Side chains for a mixed surface on a bacterial MOSC domain protein

This site on a bacterial MOSC domain-containing protein poses a mixed chemical problem. Nonpolar patches lie beside acidic side chains and a cluster of arginines and lysines, so a binder must cover greasy surface without leaving buried charges unpaired. All structures and outcomes here come from a computer model and are unverified by experiment.

The target sequence is: MQVDRVVALHLKPESGGVAPVKALDAVAGKGFVGDKCFGRRHRQVLFISSTHLEELGFDPGQLREQVTVTLPTLQSLPVGTIVAVGDVEFEIEQDCEPCSRMAQMMGEEPEAFIARSSFKRGMLMKVRTSGTIRIGDEVKILGASA

The starting binder, a 93-residue minibinder, is: SIDALIELATRELDRIITFKHQTRRNATPSNARAVRRLMRRIQRAQRREQKRLQRLRVLRYRWRRENGYPPDYNDDDDDDDEAAAAARRRRRQ

Backbone model:
């Protein structure tokens, strides 16, 4: 049985850009330290399946996700599902909706991009527990939160 | 409104996916055939609702474009075009 793992991590600093990193420090209820999304109450982290990146023709980080995982079933998990990365737990909050601005950044026609990337664009998460995650960490589905 | 329809479709899709998960968890050897039949129906409903939500998202984009709304900077996509970032910094000042 293949084990699902983190294959890439990216940080989005306030100064701009998307920087590949080897590790991220998660803080419960806040997000990743140094990331521009840190301190949001919801939608703190974006996960994308590497399967969907490959299907869409993008490299890890290109859709501005922080966490790229081998988990092909990511987009099939219910809201409230707890996903563990190493010792850090994340809760699925919602499907990431593709937008016309991202289409423009990718050089694609917006209607076509929205249509083809819907339900393959990632899952927005909140951080449940603090800790450090690293490239190569095991990804596990722990079940639903109430 | 289109936003209201998207909200309703999103909630319906979430309910379908939750029911799919619960159905899979309740599978036993004694009910396996019934669960497989139910799962096929759930998956068809899921695909139908996903297509509906996809179409609504495209329709909302068209409506916004036709009514002169500027390109949407989705915080979830968090674009980092340098010009857009600079404009956001100036507005915050």
């Amino acid at each position: 049985m293949q084990v699902d793992r983190v294959v890439a991590l990216h940080l989005k600093p306030e100064s701009g850009g998307v920087a590949p990193v080897k590790a991220l420090d998660a803080v419960a209820g806040k997000g990743f330290v140094g990331d521009k999304c840190f301190g949001r109450r919801h939608r703190q982290v974006l996960f994308i399946s590497s399967t969907h990146l490959e299907e869409l023709g993008f490299d890890p980080g290109q859709l501005r996700e922080q966490v790229t995982v081998t988990l092909p079933t990511l987009q099939s998990l219910p809201v409230g599902t707890i996903v563990a990365v190493g010792d850090v737990e994340f809760e699925i909050e919602q499907d990431c909706e593709p937008c016309s601005r991202m289409a423009q950044m990718m050089g694609e026609e917006p209607e076509a991009f929205i249509a083809r990337s819907s339900f393959k664009r990632g899952m927005l998460m909140k951080v449940r527990t603090s800790g450090t995650i690293r490239i190569g960490d095991e990804v596990k589905i722990l079940g639903a939160s109430a | 409104s289109i936003d209201a329809l998207i909200e309703l479709a999103t909630r319906e899709l979430d309910r379908i996916i939750t029911f799919k998960h619960q159905t899979r968890r309740n599978a036993t050897p004694s009910n396996a055939r019934a669960v497989r039949r139910l799962m096929r129906r759930i998956q068809r409903a899921q695909r139908r609702e996903q297509k509906r939500l996809q179409r609504l998202r495209v329709l909302r984009y068209r409506w916004r474009r036709e009514n002169g709304y500027p390109p949407d900077y989705n915080d979830d996509d968090d674009d980092d075009d340098e010009a857009a970032a600079a404009a956001r910094r100036r507005r915050r000042q």

The binder presents two helices and an acidic loop. Each variant is compared with its parent, the best design so far, and mutations always refer to the binder.

Should Ile17Leu/Asp76Glu be adopted, the target is predicted to be held more tightly. Leu17, in the first helix, keeps the contact with target Pro78 and adds Ser76. In the loop, Glu76 retains the salt bridges to target Arg40 and Arg43 and gains a backbone hydrogen bond to Arg64. Either mutation could be responsible, and both enter the new parent.

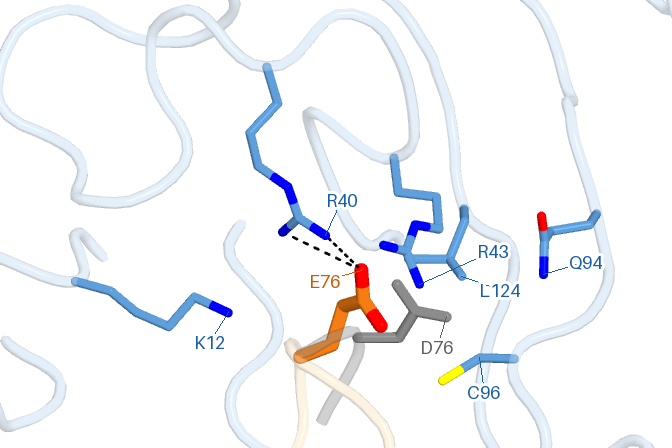
Asp76Glu near target Arg40, Arg43 and Leu124, with the old side chain gray, the new one orange and target residues blue. In every panel, a dashed line is a polar contact in that particular model; the text goes by what most predictions agree on, which may be fewer bonds.

For Asp14Gln/Glu76Asp, predicted affinity is flat, and the parent stays. Gln14 preserves a hydrogen bond to the backbone of target Val79 and adds contact with Pro78. The shorter Asp76 still pairs with both target arginines. Since this reversal has no evident cost, Leu17 may explain the earlier gain, though Gln14 could be masking a loss.

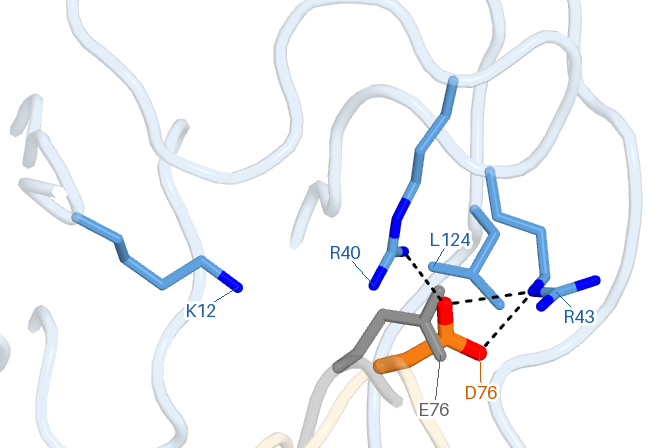
Glu76Asp near target Arg40, Arg43 and Leu124.

If Asp14Phe/Leu17Thr/Tyr61Ala is introduced, binding is expected to weaken greatly. Tyr61, in the second helix, lies against target Ser100, Pro110, Glu111 and Ile114, a patch that alanine scarcely reaches. Phe14 loses the hydrogen bond to target Val79, and Thr17 trades target Ser76 and Pro78 for Val79. Removing the broad ring is a plausible cause, but both helices lose contacts.

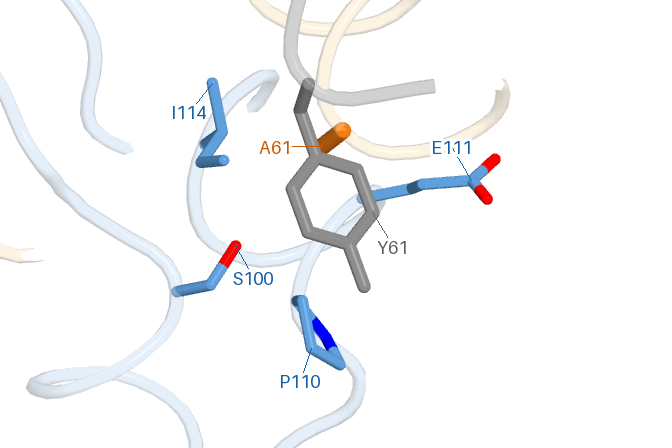
Tyr61Ala facing target Ser100, Pro110, Glu111 and Ile114.

According to the prediction, the Asp14Glu/Leu53Phe/Arg57Lys/Tyr61Val variant binds far worse than the parent. Val61 reaches only Ile114 of the target patch. Lys57 pairs with target Glu97 but lacks arginine's links to Asp95, Ser118 and Phe119, suggesting that charge alone cannot replace a flat guanidinium group. Glu14 gives up its hydrogen bond, while Phe53 keeps leucine's contact with target Phe119.

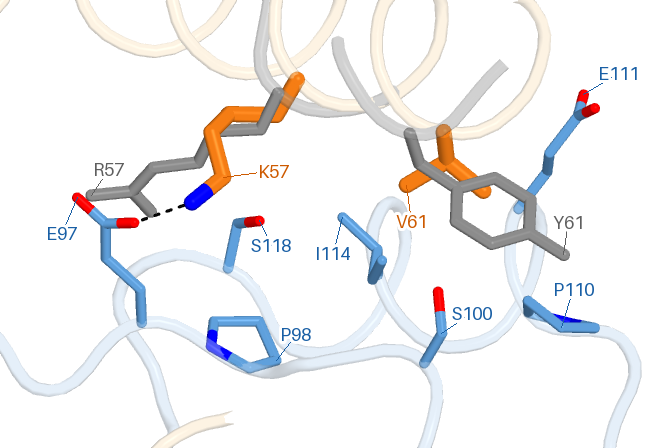
Arg57Lys and Tyr61Val near target Glu97, Ile114 and Ser118.

Given Glu76Gln/Asp79Val/Asp80His/Asp81Asn, modelled binding stays level, and the parent is retained. Gln76 exchanges its salt bridges for hydrogen bonds to target Lys12 and the Arg43 backbone. The other three positions lose steady contact, including salt bridges to target Arg64 and Lys36. Such pairs may be worth little here because water competes for exposed charges.

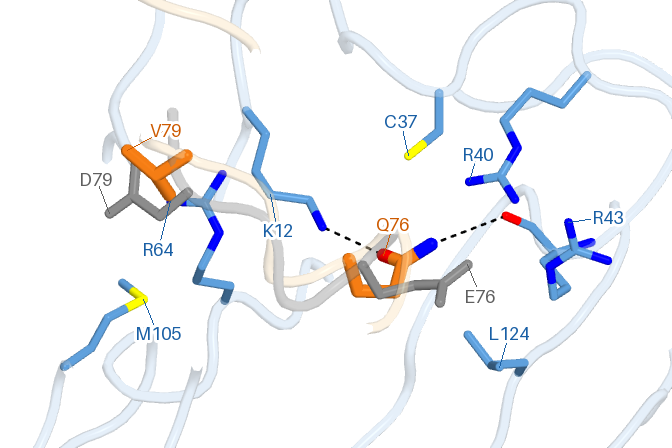
Glu76Gln and Asp79Val near target Lys12, Arg40, Arg43 and Arg64.

Should Leu13Ile/Gln54Tyr/Arg57Tyr/Asp78Gln be adopted, a weaker hold on the target is predicted. Tyr57 rests against target Glu97 and Ile114 but loses the salt bridge to Asp95 and the hydrogen bond to Ser118. Tyr54 drops a hydrogen bond to the target's Ala115 backbone. Ile13 still meets target Phe119, and Gln78 gains a backbone hydrogen bond to target Arg64. Removing a positive charge beside acidic residues is one likely cost.

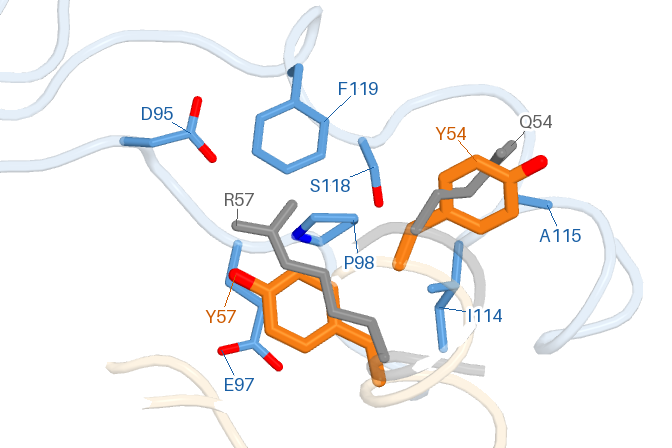
Arg57Tyr and Gln54Tyr near target Asp95, Glu97, Ala115 and Ser118.

For Ala4Leu/Arg47Asp, predicted affinity is unchanged, and neither mutation is kept. These helical positions have no lasting contact with the target before or after, which probably explains why even a charge reversal passes unnoticed.

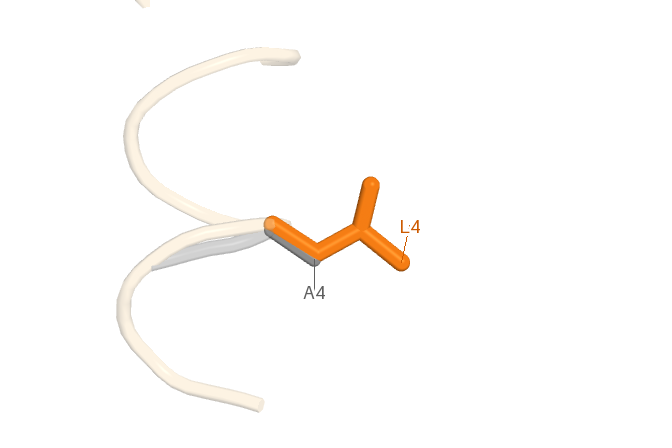
Ala4Leu, with no target residue close enough to be drawn.

If Asp75Glu/Asp81Gln is introduced, binding is expected to stay about the same, so the parent stands. Glu75 maintains the salt bridges to target Arg40 and Arg43. Gln81 remains against target Gly16 but loses a hydrogen bond to the Gly17 backbone. The loop seems tolerant of small changes in reach and charge.

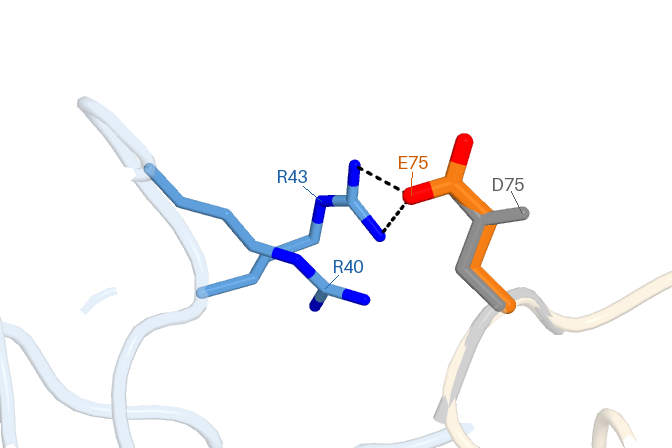
Asp75Glu beside target Arg40 and Arg43.

According to the prediction, the Arg57Asn/Arg65Met variant binds worse than the parent. The short Asn57 touches only Glu97 on the target, giving up Asp95, Ser118 and Phe119, and Met65 loses a salt bridge to target Glu111. Both remove a partner for an acidic residue, so the blame cannot be divided, though every replacement of Arg57 so far accompanies a predicted decline.

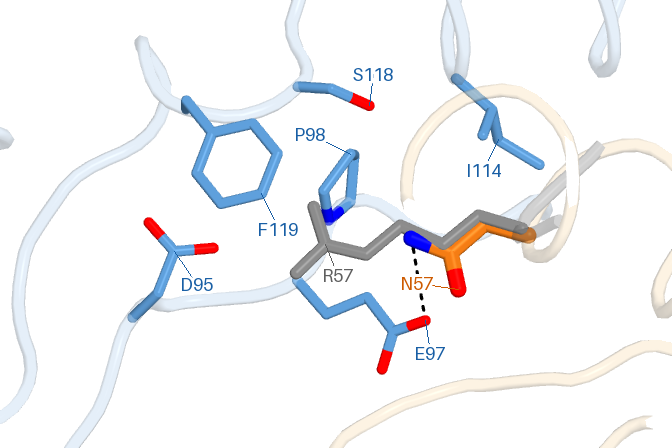
Arg57Asn near target Asp95, Glu97, Ser118 and Phe119.

Given Asp14Gln/His21Leu/Tyr73Phe/Asp77Val, modelled binding rises. Val77 abandons a salt bridge to target Arg121 and moves from Cys99 and Met102 to Cys96 and Leu124, largely nonpolar neighbors that may suit it better than a carboxylate. Leu21 stays on target Pro78, Phe73 stays on target Arg101, and Gln14 again adds Pro78. Greater nonpolar burial could explain the gain, but no mutation is isolated. All four pass into the new parent.

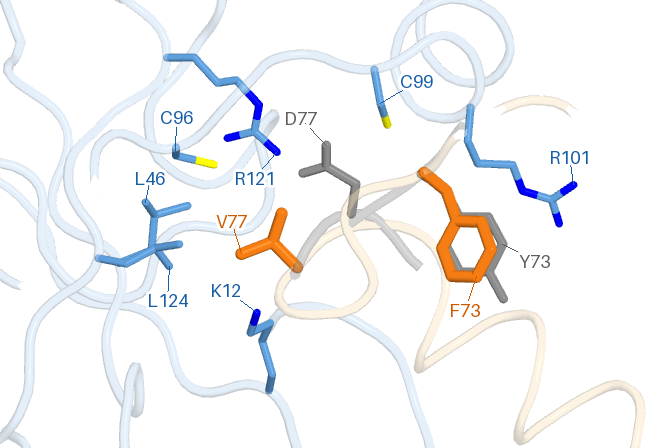
Asp77Val and Tyr73Phe near target Cys96, Arg101, Arg121 and Leu124.

Should Gln54Glu/Tyr61Leu/Val77Ile be adopted, the target is predicted to be held far more weakly. The binder takes a different pose, in which Glu54 and Leu61 make no steady contact and Ile77 only grazes target Cys99. The rearrangement obscures individual effects, but leucine now joins alanine and valine as a replacement for Tyr61 seen in a large predicted loss.

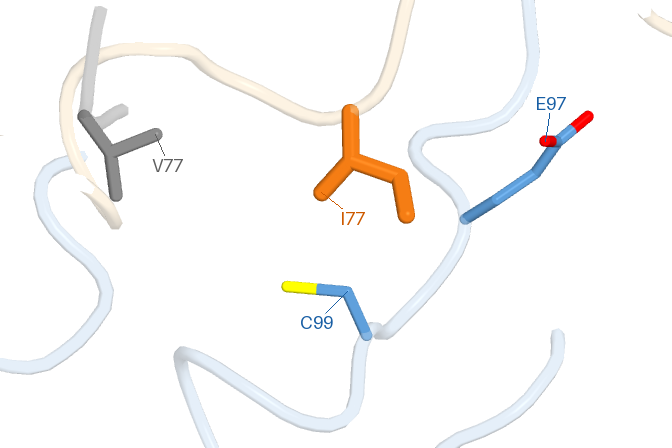
Val77Ile near target Glu97 and Cys99, with the old binder laid onto the new pose.

For Gln54Ala/Asp75Val/Asp79Pro, predicted affinity goes up, and this variant becomes the parent. Asp75, by now only brushing target Arg40, gives way to a valine that settles against target Glu97 and Cys99. Ala54 loses the hydrogen bond to target Ala115, while neighboring binder Val58 regains contact with target Ile114. Pro79 makes no steady contact but may stiffen the loop. Closer packing is a reasonable inference, with the credit shared.

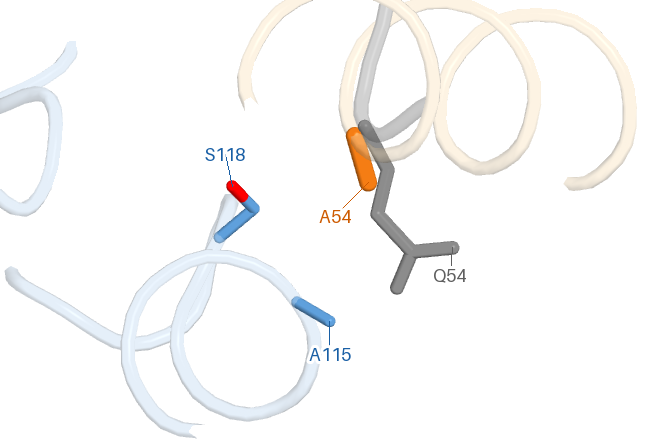
Gln54Ala beside target Ala115 and Ser118.

If Thr18Val/Glu82Ser/Arg88Ala is introduced, binding is expected to remain about level, leaving the parent in place. Val18 makes fuller contact with target Pro78, but binder Leu17 loses target Leu77. In the third helix, Ser82 lets go of target Gly16, and position 88 remains out of contact. Small gains and losses may cancel.

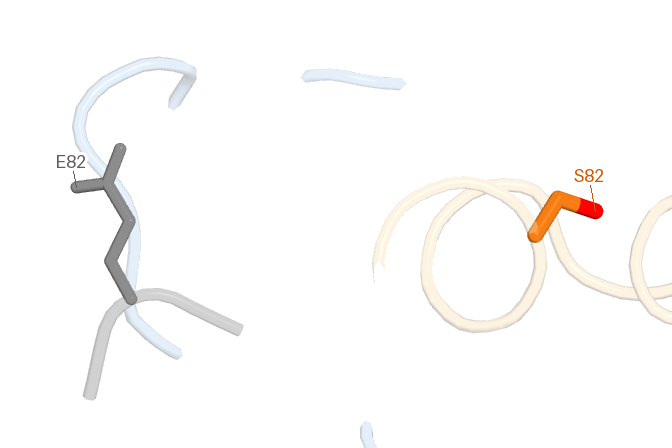
Glu82Ser, with the old binder laid onto the new pose and no target residue close enough to be drawn.

According to the prediction, the Leu13Met/Ala54Trp/Arg60Pro variant binds far worse than the parent. No reliable pose emerges, so the new contacts are unknown. Proline cannot keep Arg60's salt bridge to target Glu97 and is liable to disrupt the second helix. Tryptophan may crowd target Ala115 and Ser118, and the effect of Met13, at a position that faces target Phe119, is unclear.

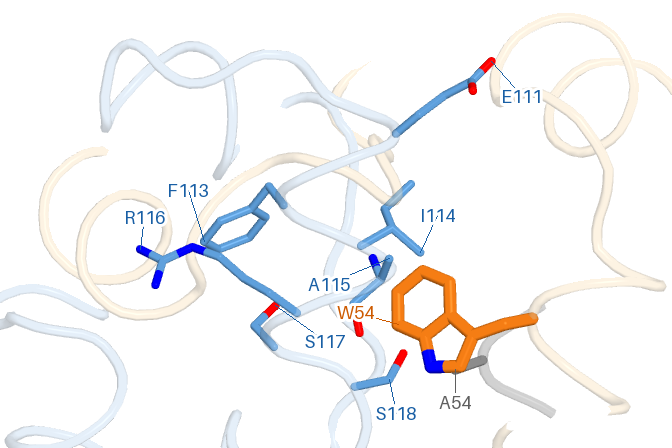
Ala54Trp near target Ala115 and Ser118, with the variant laid onto the earlier design's pose.

Given Gln50Asn/Glu76Trp, modelled binding stays level, and the parent is kept. Asn50 still meets target Phe119. Trp76 loses the salt bridges to target Arg40 and Arg43 but lies against Cys96 and Leu124. Contact with target Leu124 is common to every residue tried at position 76, while a negative charge appears optional.

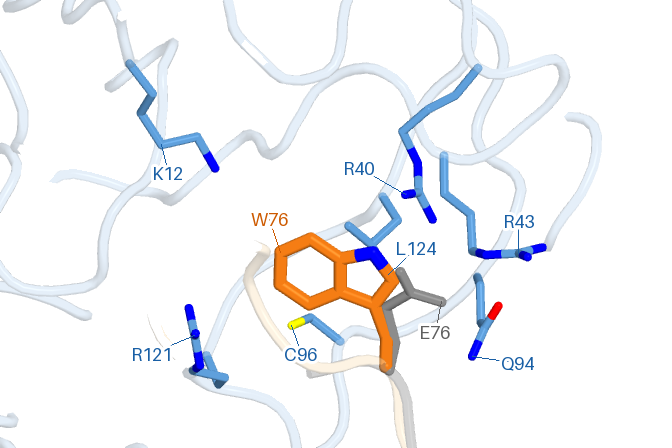
Glu76Trp near target Arg40, Arg43, Cys96 and Leu124.

Should Leu13Trp/Gln46Ser be adopted, the hold on the target is predicted to weaken. Trp13 still touches target Phe119, but Ser46 loses glutamine's hydrogen bond to target Ser76. The pose shifts, and binder Gln14, Leu17 and Lys20 lose contacts with target Pro78, Leu77 and Ser76, respectively. The bulky ring may displace the first helix, or the lost hydrogen bond may loosen it.

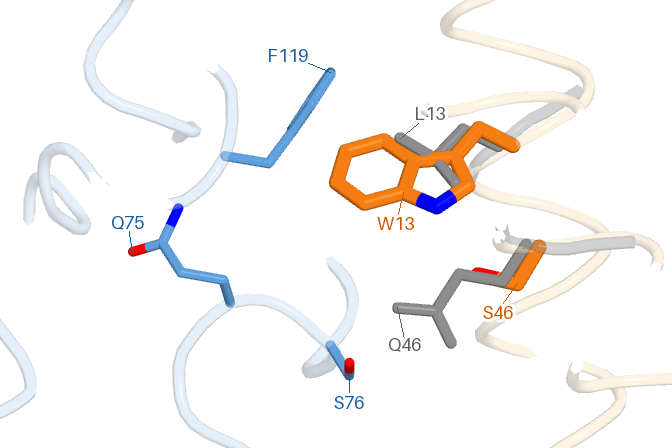
Leu13Trp and Gln46Ser near target Gln75, Ser76 and Phe119.

The best design overall carries Asp14Gln/Ile17Leu/His21Leu/Gln54Ala/Tyr73Phe/Asp75Val/Asp76Glu/Asp77Val/Asp79Pro. It has a confidently modelled interface and is predicted to bind far better than the starting binder.

Its sequence is: SIDALIELATRELQRILTFKLQTRRNATPSNARAVRRLMRRIQRAQRREQKRLARLRVLRYRWRRENGYPPDFNVEVDPDDEAAAAARRRRRQ

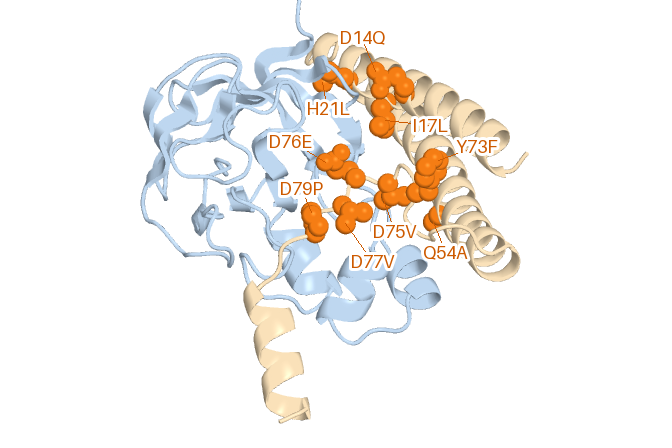
The final complex, with the target pale blue, the binder pale orange and side chains that differ from the start as orange spheres.

The predictions favor an interface built around the binder's second helix, although the evidence comes from combined mutations. They favor Tyr61 spread across target Pro110 and Ile114, and Arg57 linking target Asp95, Glu97 and Ser118, with Arg60 as a further partner for Glu97. Around target Phe119, binder Leu13 and Leu53 supply nonpolar contact. Along target Ser76 to Val79, the favored design places leucines at binder positions 17 and 21 and hydrogen-bonding glutamines at 14 and 46.

In the loop, the predictions favor valines at binder positions 75 and 77, near target Cys99, and tolerate acidic, neutral or aromatic side chains at 76. They argue against smaller aliphatic residues at 61, replacement of Arg57, bulky rings at 13 or 54, and proline within the second helix. Charge pairing appears to matter more at the target's acidic patch than at its basic cluster.